Mutating a nanobody against a Bacilli kinase domain

Our target is a phosphoribulokinase/uridine kinase domain-containing protein from Bacilli.

Target sequence: MINKTTDKTFLLGIDGCGGAGKSTLAQAFKEVDANNVTVIHMDDFYKPSILREPEKKEEIGGNWDCERVKKQILLPLSKNQSTKYQRYDWNRDELAEWHDVPAGGLVVIEGCYSLINNLNEFYDYKIWVDTPRDLRLSRGIERDGEGNRHLWEDLWMPAEEQYIREQQPLKTVDLRVDGTGKESDIKNLELTFL

Starting nanobody: EVKLVESGGGLVQPGGSLRLSCAASGSFSSFYAEGWYRQTPGKQRDLVADIINATKINYGDSVKGRFTISRDNTKNTVYLQMNSLKPEDTAVYYCYGVRGPRGIYWGQGTQVTVSS

Folding the sequences together gives this model.
């Protein structure tokens, strides 16, 4: 049960490789108490191309604007202050409309790289969704089409593997969740946050 | 908004050459990857060639050594030079560009037919 009347906003990070099931888990939290849970997607925090720095192209998670996540979301909410953020529009390659984020409840940041080193310490609780590589790949191809297989195998997955290897986010998490099934232990997770 | 327009397709004899061009309404420098797929009748789209991070070039196994991909940033255009063409290369060739995991864009395709 999420208590929105506390003096604190609870910050939950959900990370895992692409195709792991992070969005499904985040949505499960929202469905438990929609009025007191806000889900924020890391993919809303991509950098417009005009702001990208070519010399940093090999930086882990470098195309995600972690400073904007920190400034627009994590810092204000860590002080129990309501905030707002701009969504990155993938088709326009620019920042778009503002979204309000109320303080005092559960705020879930979900997506690959959400537990990256410069964001990691802001969270009150950290979850990693584990799913075997072959299943993550098949889910990605189902979403994106067979023609995009090489993008998963040569771009997305190697970058995620480098992240895991170099920053070891799995050593920082409070819970690892099995992303292979449709059923989650959502009831047990609710008790964790009470 | 991203638009990709292919040109340069057509009919060519076996052993001949064609050069395909793909012009983008946005800059290719904003993409992680750009390149070419083809679709033969009754099959899925297959990778022909792409450029990743402006430096890594991949080729499909059936075209290695015969096709060359290149990019001209001043013309905002990606090229596919196709040499030693075979009937098996007959397909619709699609330009594509990748901005990131949620941004994958396709052209409308250009027909290449290799026949005597």
């Amino acid at each position: 049960m999420i208590n929105k009347t506390t003096d604190k906003t609870f910050l939950l990070g959900i990370d895992g490789c692409g195709g792991a099931g992070k969005s499904t888990l985040a949505q499960a939290f929202k469905e438990v108490d929609a009025n007191n849970v806000t889900v924020i997607h890391m993919d809303d925090f991509y950098k417009p191309s005009i702001l990208r720095e070519p010399e940093k192209k090999e930086e882990i998670g470098g195309n995600w604007d972690c400073e904007r996540v920190k400034k627009q979301i994590l810092l204000p909410l860590s002080k129990n202050q309501s905030t707002k953020y701009q969504r990155y529009d993938w088709n326009r390659d620019e920042l778009a409309e503002w979204h309000d984020v109320p303080a005092g409840g559960l705020v879930v940041i979900e997506g690959c790289y959400s537990l990256i080193n410069n964001l990691n310490e802001f969270y009150d609780y950290k979850i990693w969704v584990d799913t075997p590589r072959d299943l993550r790949l098949s889910r990605g191809i189902e979403r994106d089409g067979e023609g995009n297989r090489h993008l998963w195998e040569d771009l997305w997955m190697p970058a995620e593997e480098q992240y895991i290897r170099e920053q070891q986010p799995l050593k920082t998490v409070d819970l690892r969740v099995d992303g292979t099934g449709k059923e989650s232990d959502i009831k047990n997770l609710e008790l964790t946050f009470l | 908004e991203v638009k990709l327009v292919e040109s340069g397709g057509g009919l060519v004899q076996p052993g001949g050459s064609l050069r395909l061009s793909c012009a983008a309404s946005g800059s290719f420098s904003s993409f992680y990857a750009e390149g070419w797929y083809r679709q033969t009748p009754g099959k899925q789209r297959d990778l022909v060639a792409d450029i990743i991070n402006a430096t890594k070039i991949n080729y499909g196994d059936s075209v290695k050594g015969r096709f060359t991909i290149s990019r001209d940033n001043t013309k905002n255009t990606v090229y596919l030079q196709m040499n030693s063409l075979k009937p098996e290369d007959t397909a619709v060739y699609y330009c594509y560009g990748v901005r990131g995991p949620r941004g994958i864009y396709w052209g409308q395709g250009t027909q290449v037919t290799v026949s005597s």

Every structure and binding outcome here is computed rather than measured. Residues are numbered sequentially along each chain, not by an antibody scheme.

How does the starting design sit? Its CDR3, around positions 98 to 105, lies among the target's aromatic Y46, W64, W90 and W156. CDR1 reaches target R52, Y46 and N63, while CDR2 and the framework meet a helical stretch bearing H150 and L155. Each mutant is made from the best design so far, the template, and compared with it. Mutations are always in the nanobody, and the residues they touch are the target's.

How should we rate P101F? This CDR3 proline rests against target W64, W90 and W156, and its backbone hydrogen-bonds to R143. Harmful, the prediction says. Phenylalanine keeps W64 and W156 and reaches C112, Y113 and E160, but gives up W90 and the R143 bond. The larger ring probably displaces a loop that proline holds in shape.

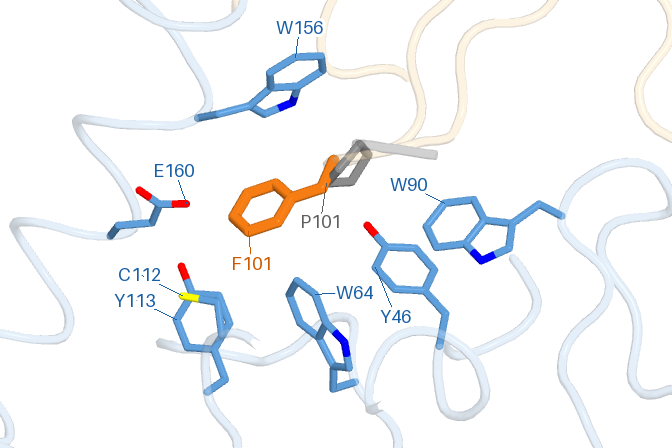
P101F near target W64, W90 and W156, with the old side chain gray, the new one orange and target residues blue. In every panel, a dashed line is a polar contact in that particular model; a bond that most other predictions lack is treated as absent in the text.

How would R99V/G100V change the interaction? In CDR3, R99 forms a salt bridge with target D93 and hydrogen-bonds to Y46 and W90, while G100 only grazes Y46, W90 and W156. It is predicted to weaken it greatly, and no reliable bound arrangement emerges. Adjacent branched valines may restrict the loop's backbone, though we cannot apportion the blame.

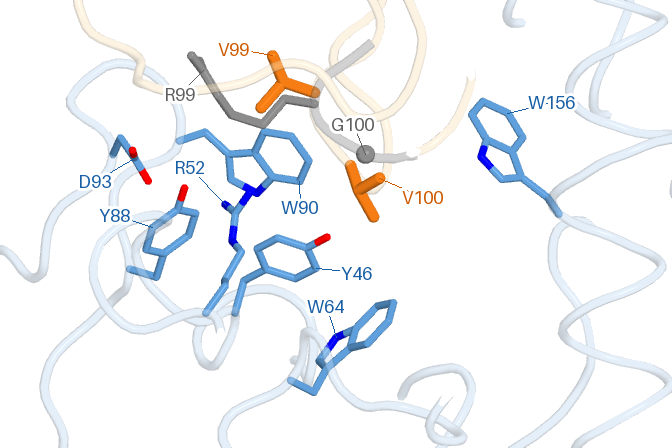
R99V/G100V with target Y46, W90, D93 and W156.

Does A33H/G100Y improve complementarity? A33 in CDR1 just brushes target L151, and G100 lies lightly against Y46, W90 and W156. No, predicted binding worsens sharply. The placement is too uncertain to read contacts from. Both mutations put rings where there was almost no side chain, so crowding is plausible.

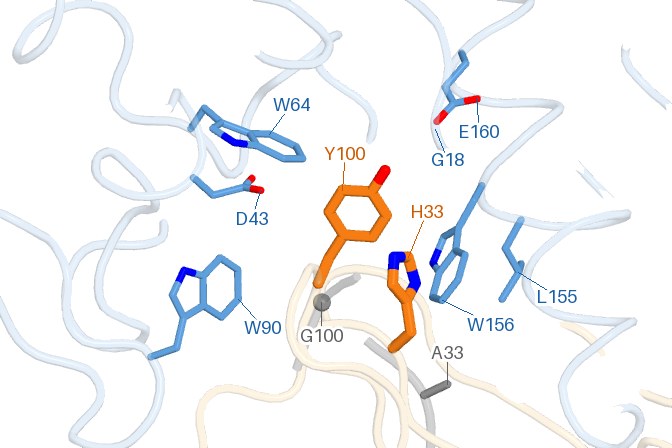
A33H/G100Y with target W64, W90, L155 and W156.

Would the S30I/P101Y mutant lose grip? S30 in CDR1 bonds through its backbone to target R52, and P101 sits among the tryptophans. Yes, its modelled grip loosens, and its position becomes uncertain. This echoes P101F, although the isoleucine could also contribute.

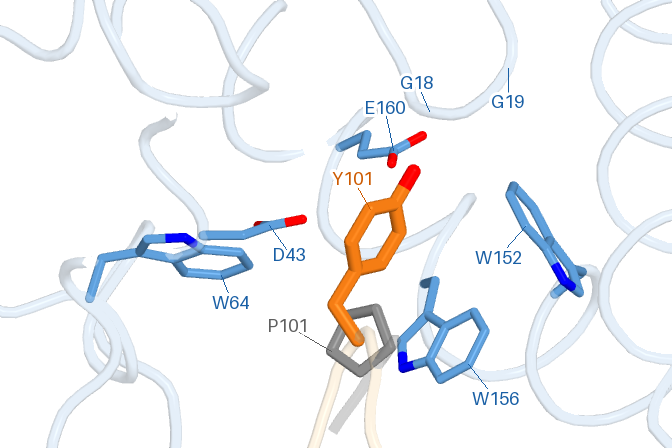
P101Y with target D43, W64, W156 and E160.

Is R99Y/G100E harmful or helpful? Again we replace the arginine paired with target D93 and the glycine beside Y46, W90 and W156. Very harmful, by prediction, with no dependable model of the complex. A charged glutamate seems ill suited to these aromatic surroundings, but its effect is not separated from the tyrosine's.

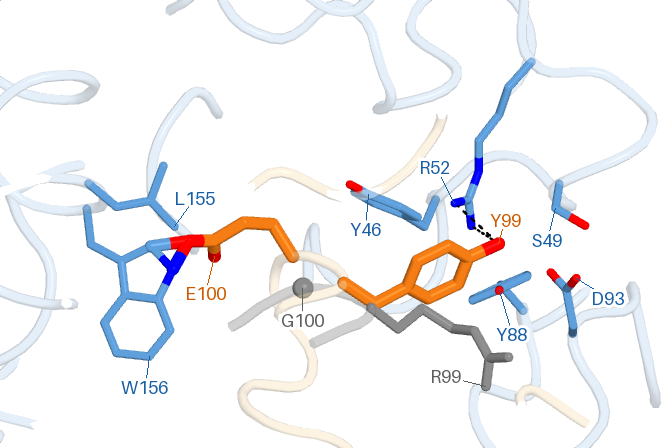
R99Y/G100E with target Y46, R52, D93 and W156.

Suppose we claim that Y32Q would impair recognition. This CDR1 tyrosine hydrogen-bonds to target Y46 and N63 and leans on both, as well as on W156. Is the claim true? No, predicted recognition improves. Glutamine trades those contacts for a hydrogen bond to W156 and contact with L155. A slimmer, flexible polar side chain may fit this helix face more comfortably. Y32Q joins the template.

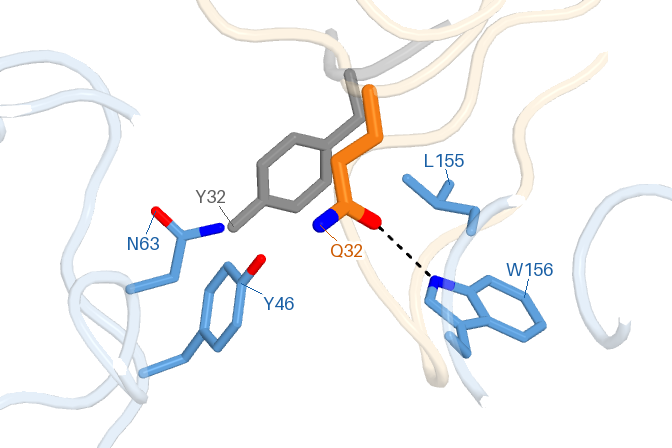
Y32Q with target Y46, N63, L155 and W156.

What rating does D50Q/P101L deserve? D50 in CDR2 hydrogen-bonds to target H150, while P101 touches W64 and W156 and bonds to R143. Most likely very harmful, as the model finds no convincing way to seat it. Losing proline's rigidity or aspartate's pairing with histidine could each explain this.

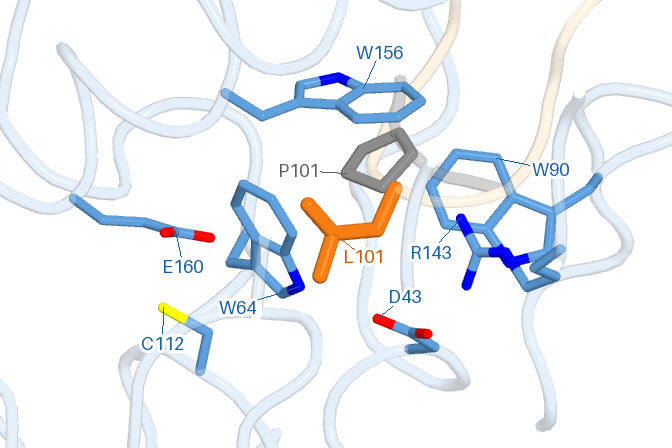
P101L with target W64, W90, R143 and W156.

What would G103L do to the interaction? This CDR3 glycine makes only glancing contact with target W90. It is expected to weaken it severely. Leucine does settle against W90, but the nanobody's R102 loses its own contact there. Perhaps the loop needs glycine's backbone freedom to turn.

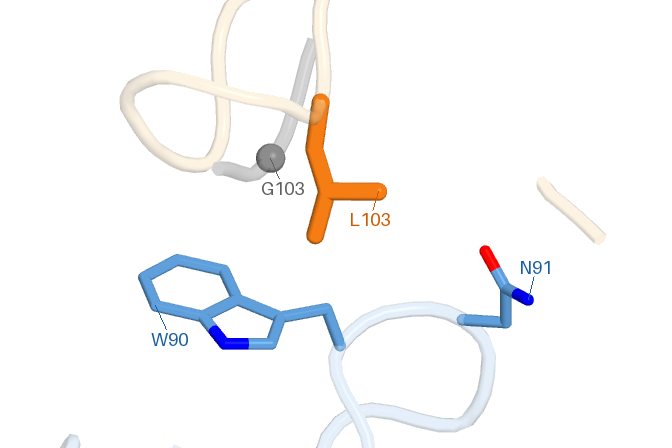
G103L with target W90 and N91.

Does R99S/R102I make a better fit? R99 pairs with target D93 and hydrogen-bonds to Y46 and S49. R102, also in CDR3, pairs with D43 and touches W90, but lies near the like-charged R143. No, predicted binding is about unchanged, and the template stays. Serine retains the backbone bond to Y46, and isoleucine still contacts D43 and W90. The salt bridges thus appear dispensable, though relief of repulsion from R143 may offset their loss.

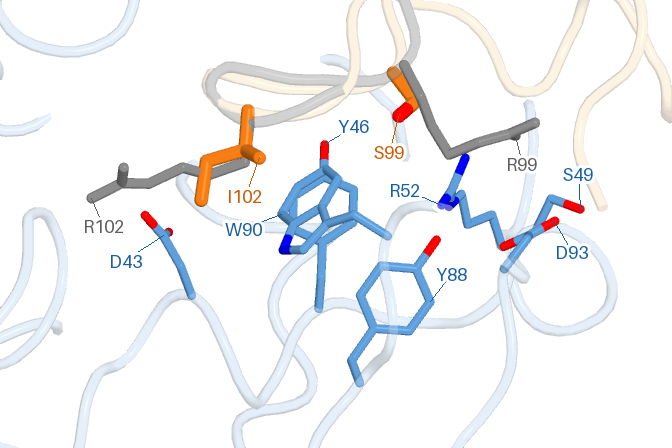
R99S/R102I with target D43, Y46, W90 and D93.

If we made N58H/R99L, would it lose grip? N58 in CDR2 scarcely reaches target H150, while R99 engages Y46, S49 and D93. No, its predicted grip tightens. Histidine lies against target D154 and hydrogen-bonds to it. Leucine nestles against S49, R52 and D93, with backbone bonds to Y46 and R52. Nearby, the nanobody's Q32 gains a bond to Y46, and S30 one to S49. A new polar anchor and closer packing may both help, but neither mutation is tested alone. Both join Y32Q in the template.

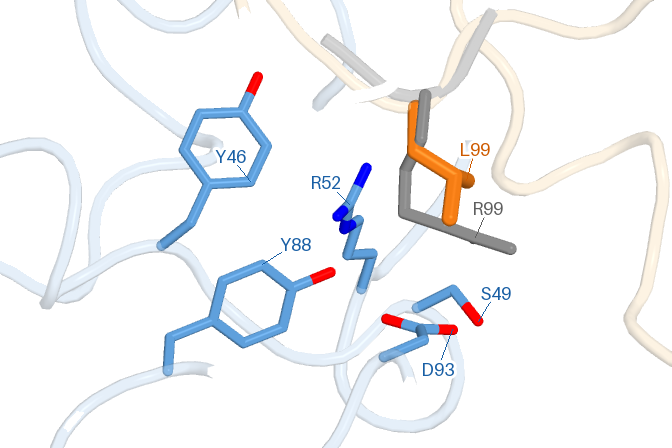
R99L with target Y46, S49, R52 and D93.

Does S30L help or harm the complex? The serine now touches target S49 and hydrogen-bonds to its backbone, while its own backbone bonds to R52. Neither, as the prediction is roughly neutral. Leucine lies against S49, R52 and P54, but the serine's bonds disappear, as does the bond from the nanobody's Q32 to Y46. Added packing seems to balance lost polar contacts, and the template keeps serine.

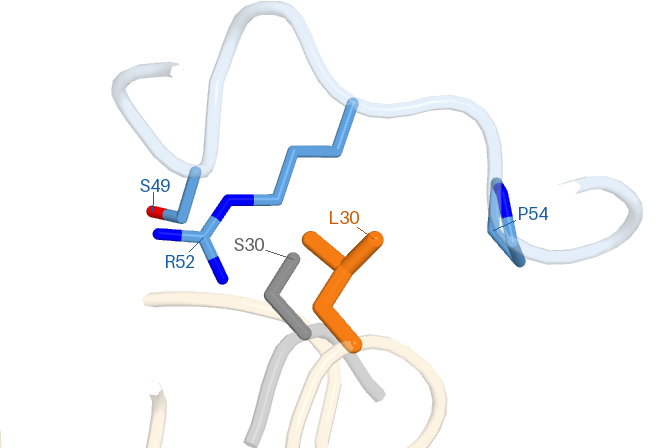
S30L with target S49, R52 and P54.

True or false: G103Y, replacing the glycine that skims target W90, would impair recognition? True, in the model. Tyrosine contacts W90 and N91 and hydrogen-bonds to N91, yet the nanobody's Y96 loses its bond to H150 and V98 loses touch with L151. The local gain apparently shifts CDR3 away from that helix.

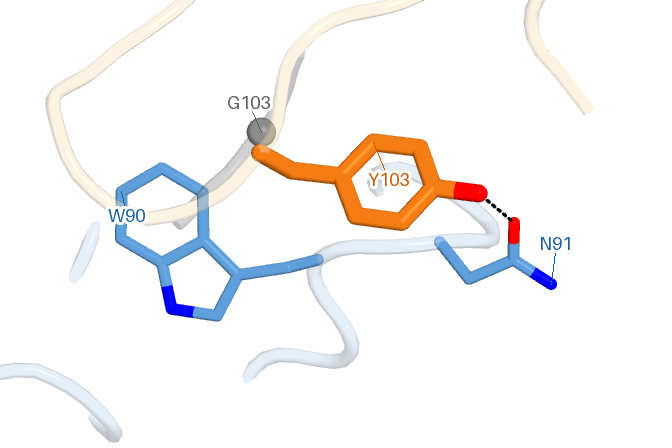
G103Y with target W90 and N91.

How would you rate E34I/V98I? E34 in CDR1 has no persistent target contact, and V98 in CDR3 fits against L151 and W156. Harmful, most likely, according to the prediction. I34 still makes no steady contact, and I98 keeps only L151. The nanobody's Y96 also loses H150, and I104 loses W156. The extra carbon at 98 may spoil a snug fit, or the mutation at 34 may act indirectly.

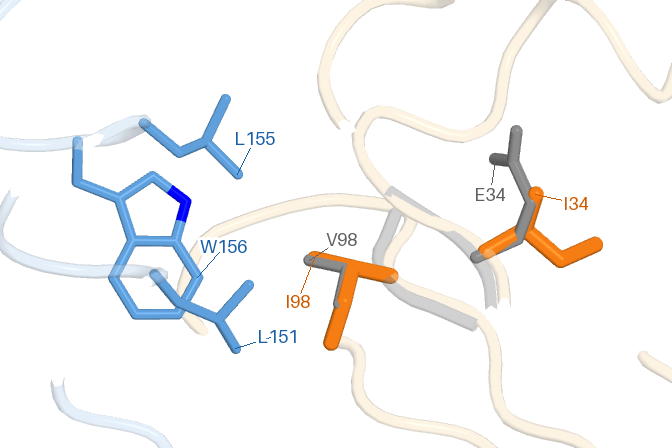
E34I/V98I with target L151, L155 and W156.

How would G100L alone alter the interaction? The glycine, recall, hardly touches target Y46, W90 and W156. It is predicted to weaken it greatly. Leucine meets Y46, Y88 and W90, but in CDR1 Q32 loses its bonds to Y46 and W156, and S30 its bond to R52. Here the damage traces to position 100 itself, where a side chain probably wedges the partners apart.

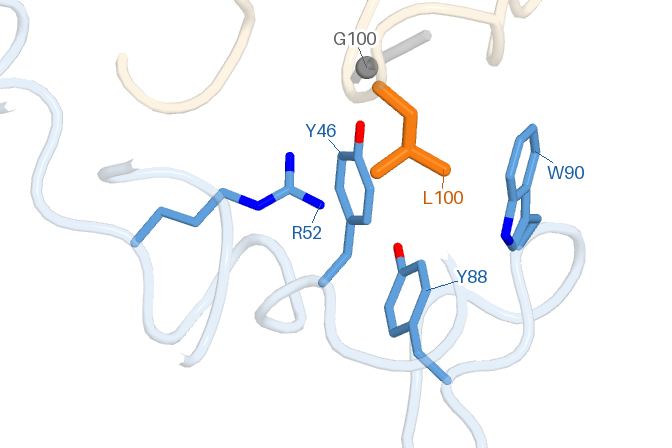
G100L with target Y46, Y88 and W90.

Does G103V improve complementarity, given glycine's faint contact with target W90? No, computed binding worsens. Valine touches Y46 and W90, but hydrogen bonds vanish from the nanobody's S30 to R52, Q32 to Y46 and P101 to R143. As with leucine and tyrosine here, a side chain seems to gain local contact by disturbing the fit elsewhere.

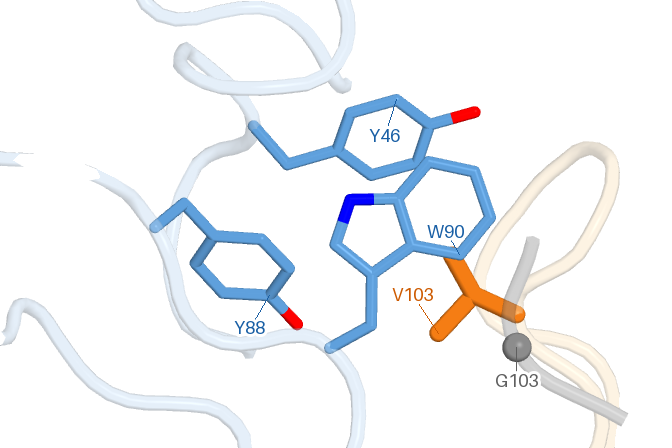
G103V with target Y46, Y88 and W90.

Would N53D/G100Y lose grip? N53 in CDR2 is at the fringe of target K57 and L155, and G100 lies lightly beside Y46, W90 and W156. Yes, its predicted grip loosens drastically, leaving no trustworthy placement. Given G100L, the tyrosine is the likelier cause, though the aspartate's effect is unknown.

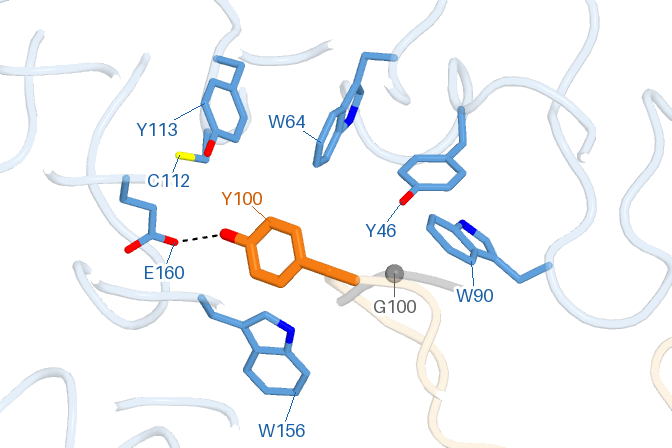
G100Y with target Y46, W64, W90 and W156.

The best design overall is therefore Y32Q/N58H/R99L. It is predicted to bind far better than the starting nanobody, and its interface is modelled with confidence.

Final nanobody: EVKLVESGGGLVQPGGSLRLSCAASGSFSSFQAEGWYRQTPGKQRDLVADIINATKIHYGDSVKGRFTISRDNTKNTVYLQMNSLKPEDTAVYYCYGVLGPRGIYWGQGTQVTVSS

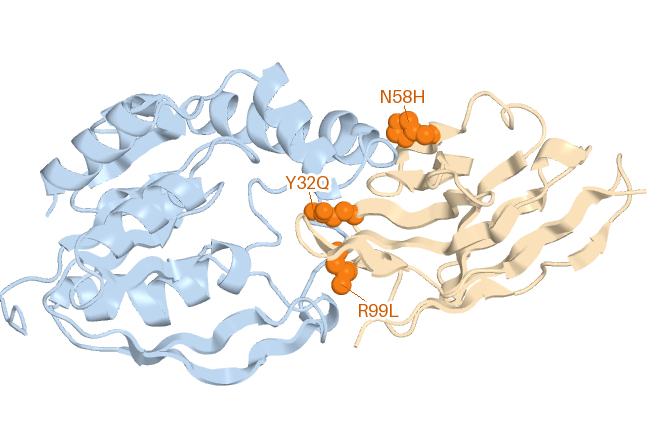
The final complex, with the target pale blue, the nanobody pale orange and the mutated side chains as orange spheres.

So what does this target want from a binder? The predictions favor a compact CDR3 against its aromatic residues: glycine at 100 and 103, and proline at 101, touching target Y46 and W64 with a backbone bond to R143. They favor keeping valine at 98 against L151 and W156. Position 99 need not be charged, and leucine serves well there, at least together with histidine at 58.

Around that loop, the predictions favor well-placed polar groups: glutamine at 32 for target Y46 and W156, histidine at 58 for D154, and the retained D50 and Y96 for H150. Position 30 accepts serine or leucine, and 102 tolerates isoleucine when paired with serine at 99. What they disfavor is added bulk at 100, 101 and 103, even where a larger side chain makes new contacts, because those gains repeatedly come with losses elsewhere in the interface.